# Redesigning a minibinder against succinate dehydrogenase

The target, from Actibacterium succinate dehydrogenase: MRRLAALFVGALALSGCDVANGIAEQTTRDLAKQTVNGVVEQRFPGANVAPYTDCVIDNASTQEILTLAGEAVSGSPSQKAVETVVEIAARPEATKCLTQAALSSFVG

The 93-residue starting minibinder: NELEEIIEELEEEGEELIGEVLEEDEEYRELAKKILKFLFQFHLMLFEDILDNMDDDEESEERAKKIAKIIIKAFKEDVKYVKEQVKEYFKKN

The two are predicted to dock like this:
Amino acid sequence: MRRLAALFVGALALSGCDVANGIAEQTTRDLAKQTVNGVVEQRFPGANVAPYTDCVIDNASTQEILTLAGEAVSGSPSQKAVETVVEIAARPEATKCLTQAALSSFVG
Amino acid sequence: NELEEIIEELEEEGEELIGEVLEEDEEYRELAKKILKFLFQFHLMLFEDILDNMDDDEESEERAKKIAKIIIKAFKEDVKYVKEQVKEYFKKN
């Protein structure tokens, strides 16, 4: 029952909250990726769209991730999903990501 | 028909911005334009899908105009960023 025991109890409590949030976010993010892939592939058939999907997902809000994840269950992207992707992709951080992906694709 | 005008206006604005890329080095200019054409086409093709699924009413026109404004405002910043990134790429290579 020493200093090590107190640190262990504290770490366990914090880890429990962090793990639960991390698992839920990762699962939802994977579903949102499925939706974004569906949207992008319809416009770029035969291309490797994964880098562009990642750019959109990495710059989406938590609420937008939830919206996109819910679309994956329906099996095909709705107009709301497409509009969400457009709004995210127009953000400066997303555009920087897309630019880097395109530059890498074109040169190398 | 009004939705068609919105998309045509967006296309013209995007092409005008790409055409204003003024890099002295031909390689810099052509790479920057190629990236900008890709970025614009990415947004434009998604926008066309949105318009194809909209009703032909006033609320839909308002939403389409709002989305087009978002795209072109972001694209104006993209022009600056892409020119910088192309210069940086050629500095490394």
């Amino acid at each position: 029952m020493r200093r090590l025991a107190a640190l262990f109890v504290g770490a366990l409590a914090l880890s429990g909250c962090d793990v639960a949030n991390g698992i839920a976010e990762q699962t939802t993010r994977d579903l949102a990726k499925q939706t974004v892939n569906g949207v992008v592939e319809q416009r770029f058939p035969g291309a490797n769209v994964a880098p562009y999907t990642d750019c959109v997902i990495d710059n989406a809000s938590t609420q937008e991730i939830l919206t996109l994840a819910g679309e994956a269950v329906s099996g095909s992207p709705s107009q709301k999903a497409v509009e969400t992707v457009v709004e995210i992709a127009a953000r400066p951080e997303a555009t920087k990501c897309l630019t880097q992906a395109a530059l890498s694709s074109f040169v190398g | 028909n009004e939705l068609e005008e919105i998309i045509e206006e967006l296309e013209e604005e995007g092409e005008e911005l790409i055409g204003e890329v003024l890099e002295e080095d031909e390689e810099y200019r052509e790479l920057a334009k190629k990236i900008l054409k890709f970025l614009f086409q990415f947004h434009l093709m998604l926008f066309e899908d949105i318009l194809d699924n909209m009703d032909d009413d006033e609320e839909s026109e308002e939403r389409a105009k709002k989305i087009a404004k978002i795209i072109i405002k972001a694209f104006k910043e993209d022009v600056k960023y892409v020119k910088e990134q192309v210069k940086e790429y050629f500095k490394k290579n």

The site was largely helical. Target residues including V40, F44, V82, V86, L98, L103 and F106 formed a hydrophobic surface, accompanied by the charged R43 and E83. The binder covered it with its second and third helices. All structures and binding outcomes described here were predicted from computer models of the complex, not measured. Each candidate was made by mutating the parent, the best design up to that point, and was compared with it.

## 1. E77->L

E77->L, in binder helix 3, made the modelled interaction much stronger. Glutamate had made no lasting contact with the target, whereas leucine rested against target P92 and T95, and binder Y81 settled onto the same pair. An uncharged side chain probably suited this surface because burying a carboxylate without a partner is costly. This candidate became the parent.

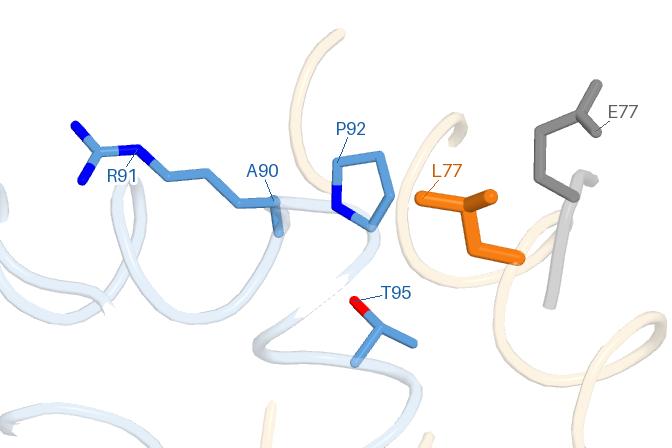
E77->L beside target A90, R91, P92 and T95, with the old side chain in gray, the new one in orange and target residues in blue. In every panel, a dashed line is a polar contact in that particular model; some don't hold up in repeat predictions, and the text doesn't count them.

## 2. R63->F

With R63->F in helix 3, the modelled interaction got weaker. The ring lay against target Q79 and E83, but arginine's salt bridge to E83 disappeared, and binder I50 lost touch with both residues. A nonpolar ring was probably a poor exchange for a positive charge beside an acidic group. The parent was retained.

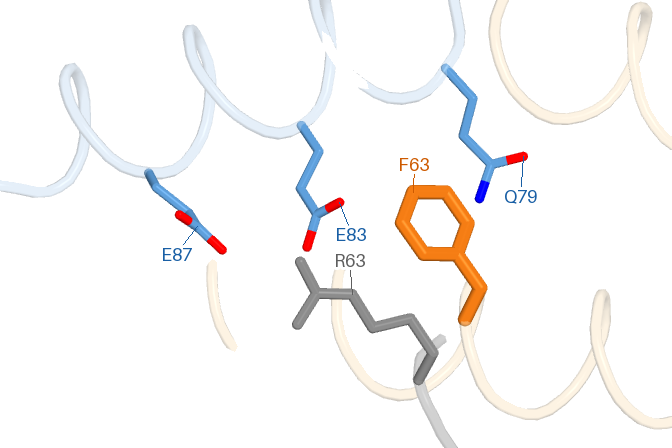
R63->F with target Q79, E83 and E87.

## 3. I35->V + D49->E

The helix 2 mutations I35->V + D49->E strengthened the modelled interaction. Valine kept isoleucine's contacts with target L103 and F106 and added A102. The longer glutamate preserved the salt bridge to target R43 and reached target V82, while binder D52 also paired with that arginine. Either mutation might have improved the fit, and this candidate alone could not separate them. Both were carried forward.

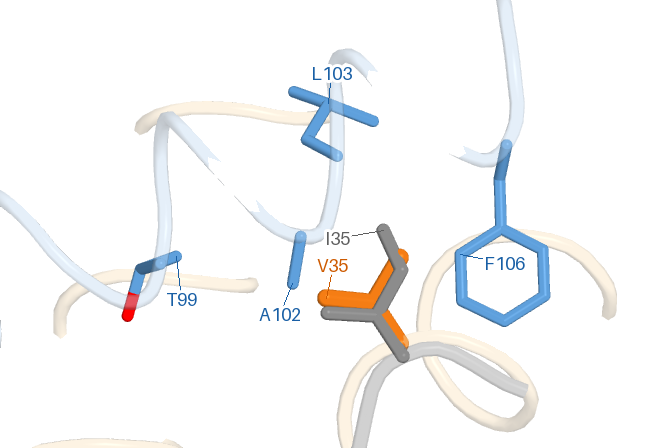
I35->V with target T99, A102, L103 and F106.

## 4. N53->M

The modelled interaction grew stronger with N53->M, near the end of helix 2. Asparagine had only grazed target Q79. Methionine lay across target S78, Q79 and V82, and binder L46 also gained contact with that valine. The long, flexible, nonpolar side chain plausibly extended the hydrophobic interface. This candidate became the parent.

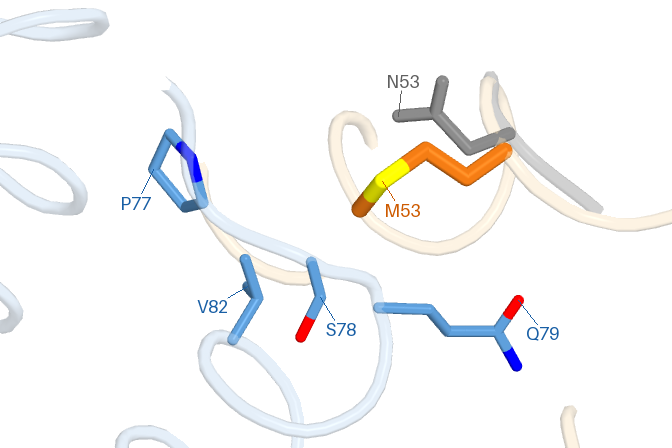
N53->M with target P77, S78, Q79 and V82.

## 5. M45->G

M45->G, in helix 2, left the modelled interaction about the same. Methionine had covered target R43 and F44 and hydrogen-bonded to R43 through its backbone. Glycine hardly reached the arginine, which also lost its salt bridges to binder E49 and D52. The contacts did not explain why these losses were tolerated. The mutation was not kept.

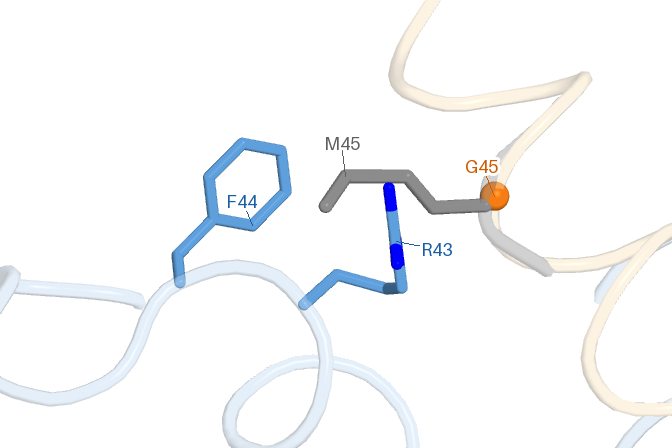
M45->G with target R43 and F44.

## 6. Y81->H

Y81->H, in helix 3, weakened the modelled interaction. Histidine stayed against target T95, K96 and T99 and formed a hydrogen bond to T95, but it lacked tyrosine's contact with target P92. Binder L39 and F42 also parted from target L98. The new bond apparently did not make up for the lost packing, and tyrosine stayed.

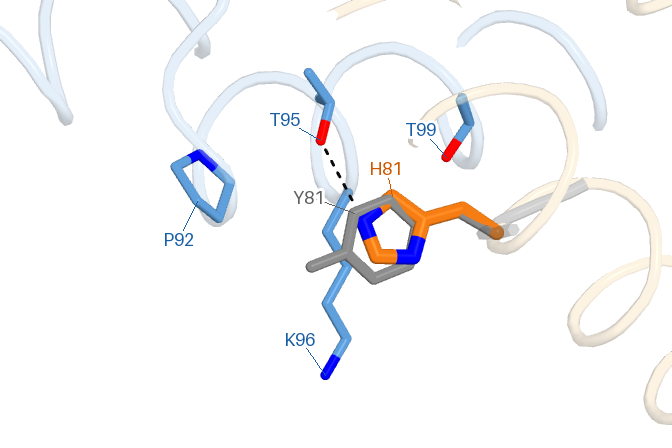
Y81->H with target P92, T95, K96 and T99.

## 7. E5->K + D78->N

After E5->K + D78->N, the modelled interaction was essentially unchanged. Binder position 5, in helix 1, made no consistent target contact with either charge. Position 78, in helix 3, merely brushed target T95 and T99 before and after. Neither residue seemed engaged enough to matter, and neither mutation was kept.

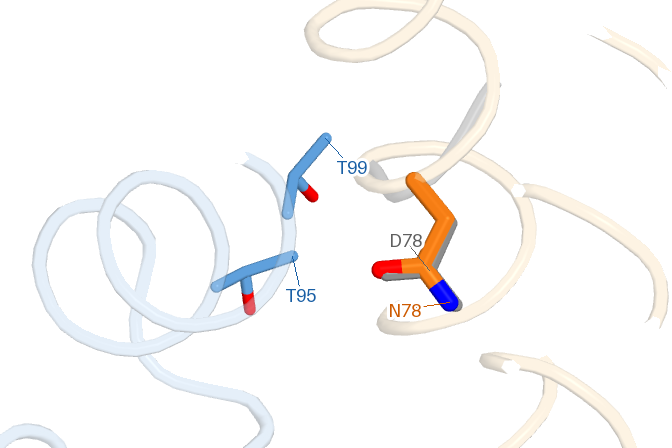
D78->N with target T95 and T99.

## 8. D78->N

D78->N alone made no appreciable difference to the modelled interaction. Asparagine, a neutral amide of nearly the same shape as aspartate, remained in marginal contact with target T95 and T99, although binder F42 lost target Y52. This suggested that the previous pair had not concealed two opposing effects. The parent stood.

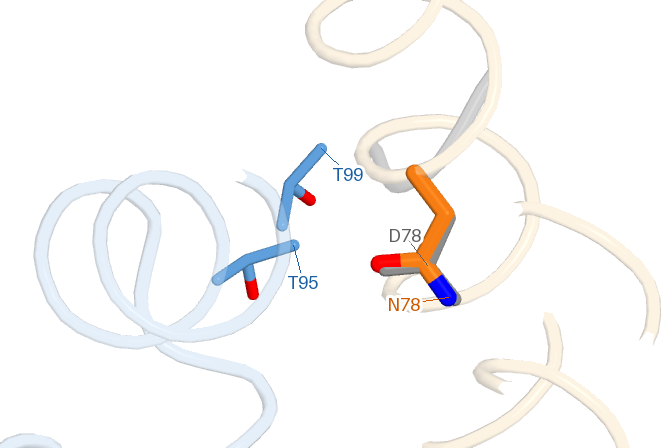
D78->N beside the target threonines T95 and T99.

## 9. Q85->S

The modelled interaction held steady with Q85->S in helix 3. Glutamine had hydrogen-bonded to the target backbone at K96 and Q100 and leaned on T99 and Q100. The shorter serine only skimmed target T99, Q100 and L103. The lost bonds may have been worth little because water can satisfy the same groups. Serine was not adopted.

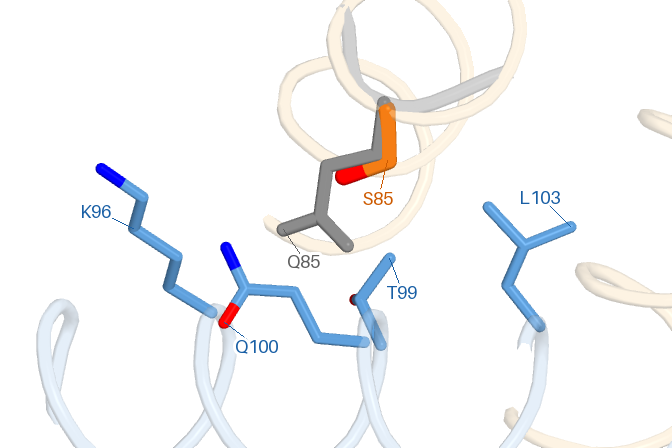
Q85->S with target K96, T99, Q100 and L103.

## 10. Q85->L

Q85->L made the modelled interaction neither stronger nor weaker. Leucine replaced glutamine's hydrogen bonds with nonpolar contact along target K96, T99 and Q100. Since an amide, a small hydroxyl and a hydrocarbon all served similarly, the position appeared permissive. The parent kept glutamine.

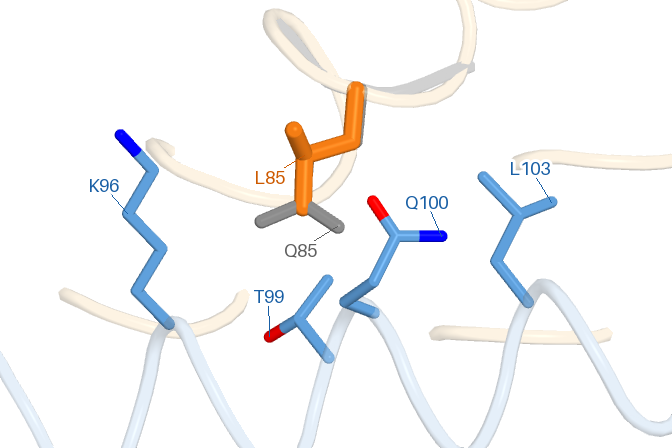
Q85->L with target K96, T99, Q100 and L103.

## 11. E49->D

The reversion E49->D left the modelled interaction much as it was. Aspartate no longer reached target V82 but still formed the salt bridge to target R43, which binder E48 now joined. The extra length of glutamate thus seemed dispensable. This pointed to I35->V as the likelier source of the gain in candidate 3, although the parent had since acquired M53. Glutamate was retained.

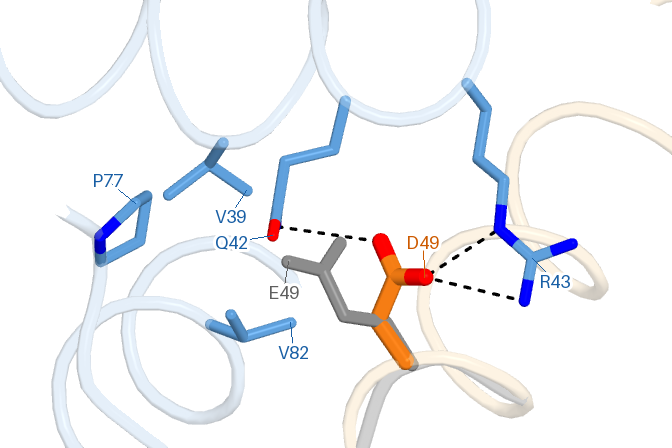
E49->D with target V39, Q42, R43, P77 and V82.

## 12. V35->F + I70->V

With V35->F + I70->V, the modelled interaction became much weaker. Phenylalanine met the same target residues as valine, A102, L103 and F106, but its neighbours shifted: binder L31 moved from target L103 to F106, and binder F38 lost target Y52 and A102. In helix 3, position 70 went from glancing contact with target V86, E87 and A90 to resting on E87. Crowding by the large ring was a plausible cause, but neither mutation was tested alone. Both were discarded.

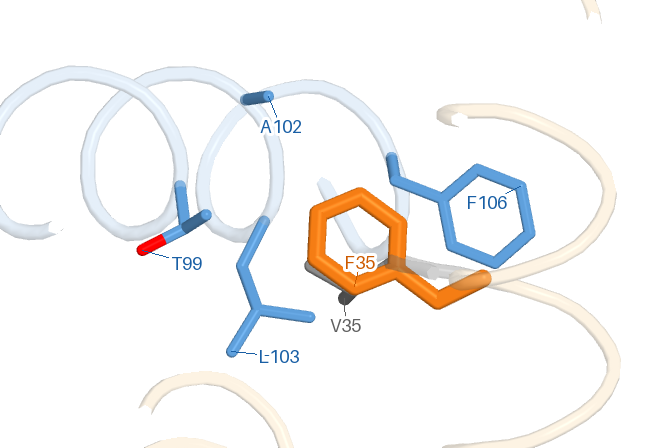
V35->F with target T99, A102, L103 and F106.

## 13. E49->D + D78->N

Combining E49->D + D78->N had no clear effect on the modelled interaction. As in the single mutants, binder D49 and E48 paired with target R43, and binder N78 scarcely met target T95 and T99. Two mutations tolerated separately were also tolerated together, and the parent remained.

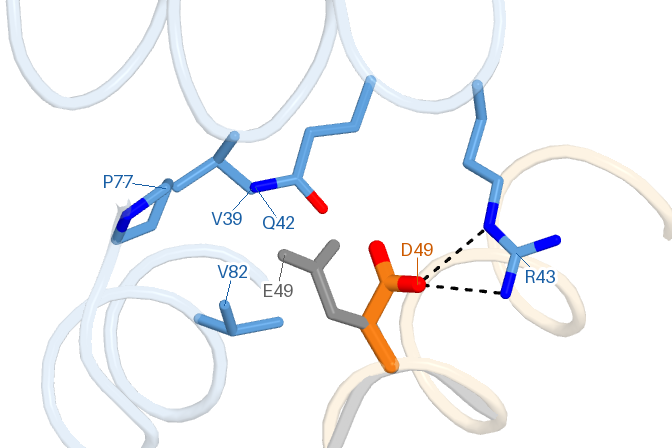
E49->D beside target R43 and V82, with V39, Q42 and P77 of the target also drawn.

## 14. F42->Y + M53->N

F42->Y + M53->N, both in helix 2, gave a weaker modelled interaction. Tyrosine kept phenylalanine's contacts with target V40 and F44 but lost Y52 and L98. Asparagine gave up target S78 and V82 and only grazed Q79. Undoing the gain of candidate 4 probably contributed, and a hydroxyl among nonpolar residues may have added to the cost. Neither mutation was kept.

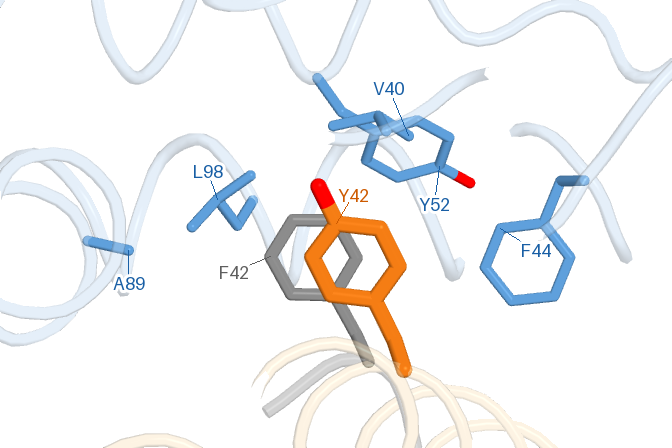
F42->Y with target V40, F44, Y52, A89 and L98.

## 15. Y89->W

Y89->W, near the end of helix 3, left the modelled interaction level with the parent's. Both rings lay against target V107, and the larger indole found no additional partner, which probably explained the lack of benefit. Tyrosine stayed.

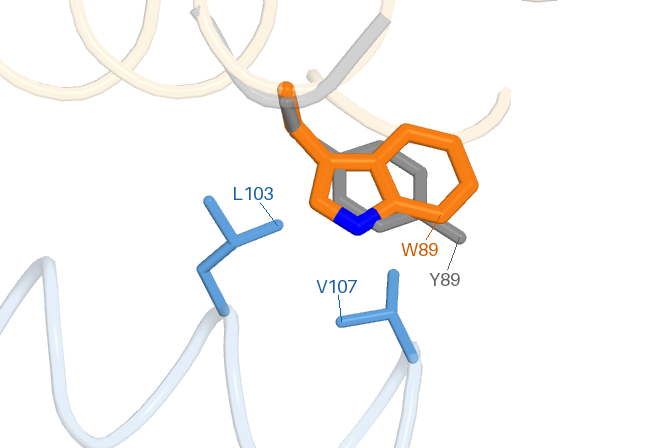
Y89->W with target L103 and V107.

## 16. D78->N + Y81->H

The modelled interaction stayed about the same with D78->N + Y81->H. Histidine again lost target P92 and bonded to T95. This time asparagine, where aspartate had made only faint contact, hydrogen-bonded to target T99 and the backbone of T95. Because Y81->H alone had weakened the modelled interaction, these bonds may have compensated, an example of one mutation's effect depending on another. The pair was not carried forward.

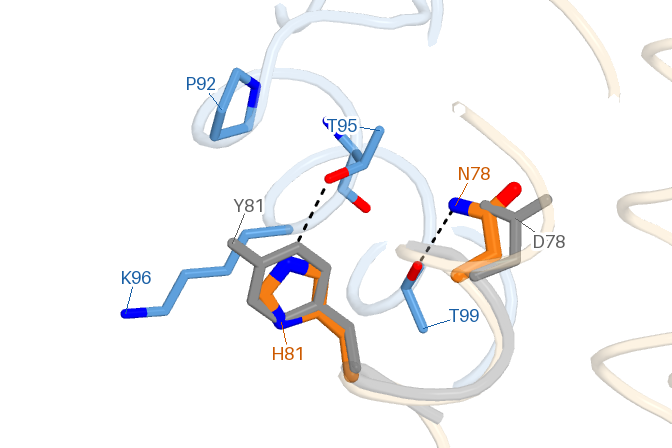
D78->N + Y81->H with target P92, T95, K96 and T99.

## 17. L77->Q

L77->Q produced no real change in the modelled interaction. Glutamine preserved leucine's packing against target P92 and T95 and added hydrogen bonds to T95 and the backbone of target A90. Glutamine resembles the original glutamate without its charge, so the gain in candidate 1 probably came from a neutral side chain able to settle here, more than from hydrophobicity itself. Leucine was retained.

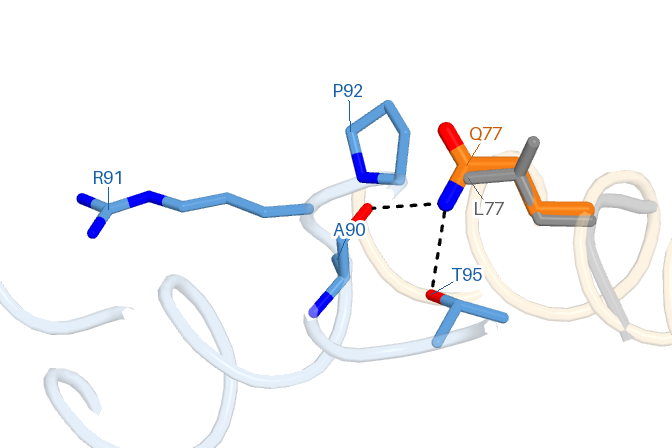
L77->Q with target A90, R91, P92 and T95.

## 18. F42->Y + M53->V

The modelled interaction weakened with F42->Y + M53->V. Tyrosine again lost target Y52 and L98, while the short valine held target Q79 but missed S78 and V82. Both candidates containing F42->Y also lacked binder M53, so the effects of the two positions could not be separated. The parent was kept.

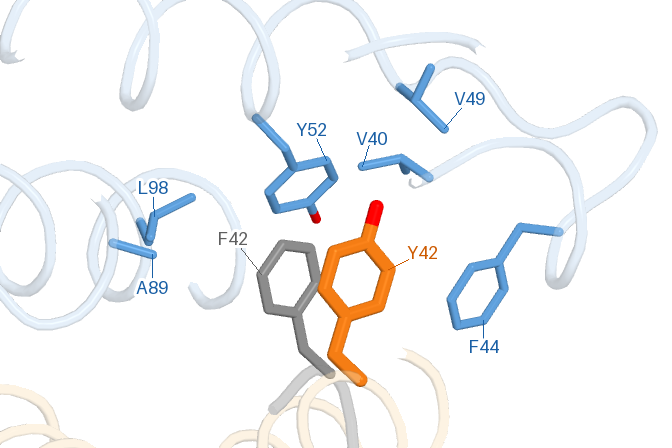
F42->Y with target V40, F44, V49, Y52, A89 and L98.

## The final design and the target's preferences

The best design was candidate 4, which carried I35->V + D49->E + N53->M + E77->L. Its modelled interaction was much stronger than that of the starting binder, and its interface was predicted with confidence.

Final sequence: NELEEIIEELEEEGEELIGEVLEEDEEYRELAKKVLKFLFQFHLMLFEEILDMMDDDEESEERAKKIAKIIIKAFKLDVKYVKEQVKEYFKKN

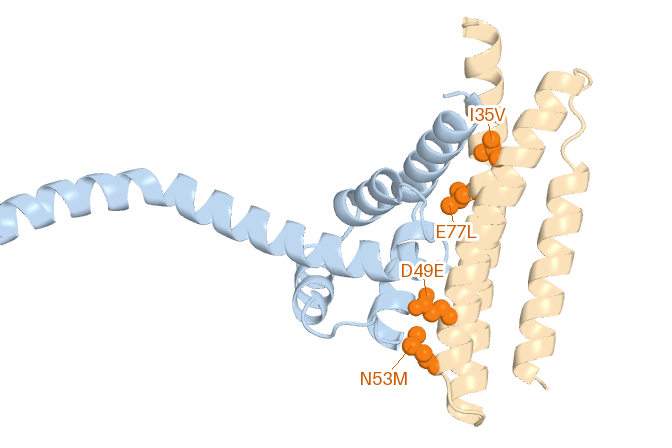
The final complex, with the target in pale blue, the binder in pale orange and the side chains that differ from the start as orange spheres.

The predictions favored a hydrophobic face on binder helix 2, where L31, V35, F38, L39, F42, L46, I50 and M53 covered the target's nonpolar surface. A small branched residue suited position 35, opposite target A102, and a long, flexible one suited position 53, over target S78, Q79 and V82. On helix 3 they favored arginine at 63 beside target E83 and E87, an uncharged leucine or glutamine at 77 against target P92 and T95, and tyrosine at 81, which histidine matched only alongside binder N78. Either acidic residue served at binder position 49, and positions 5, 45, 78, 85 and 89 tolerated the replacements tried.

The predictions argued against a negative charge at binder position 77, phenylalanine in place of the salt bridge at 63, and a return to asparagine at 53. Less certainly, because they appeared only in paired mutations, they also disfavored a bulky ring at 35 and an added hydroxyl at 42.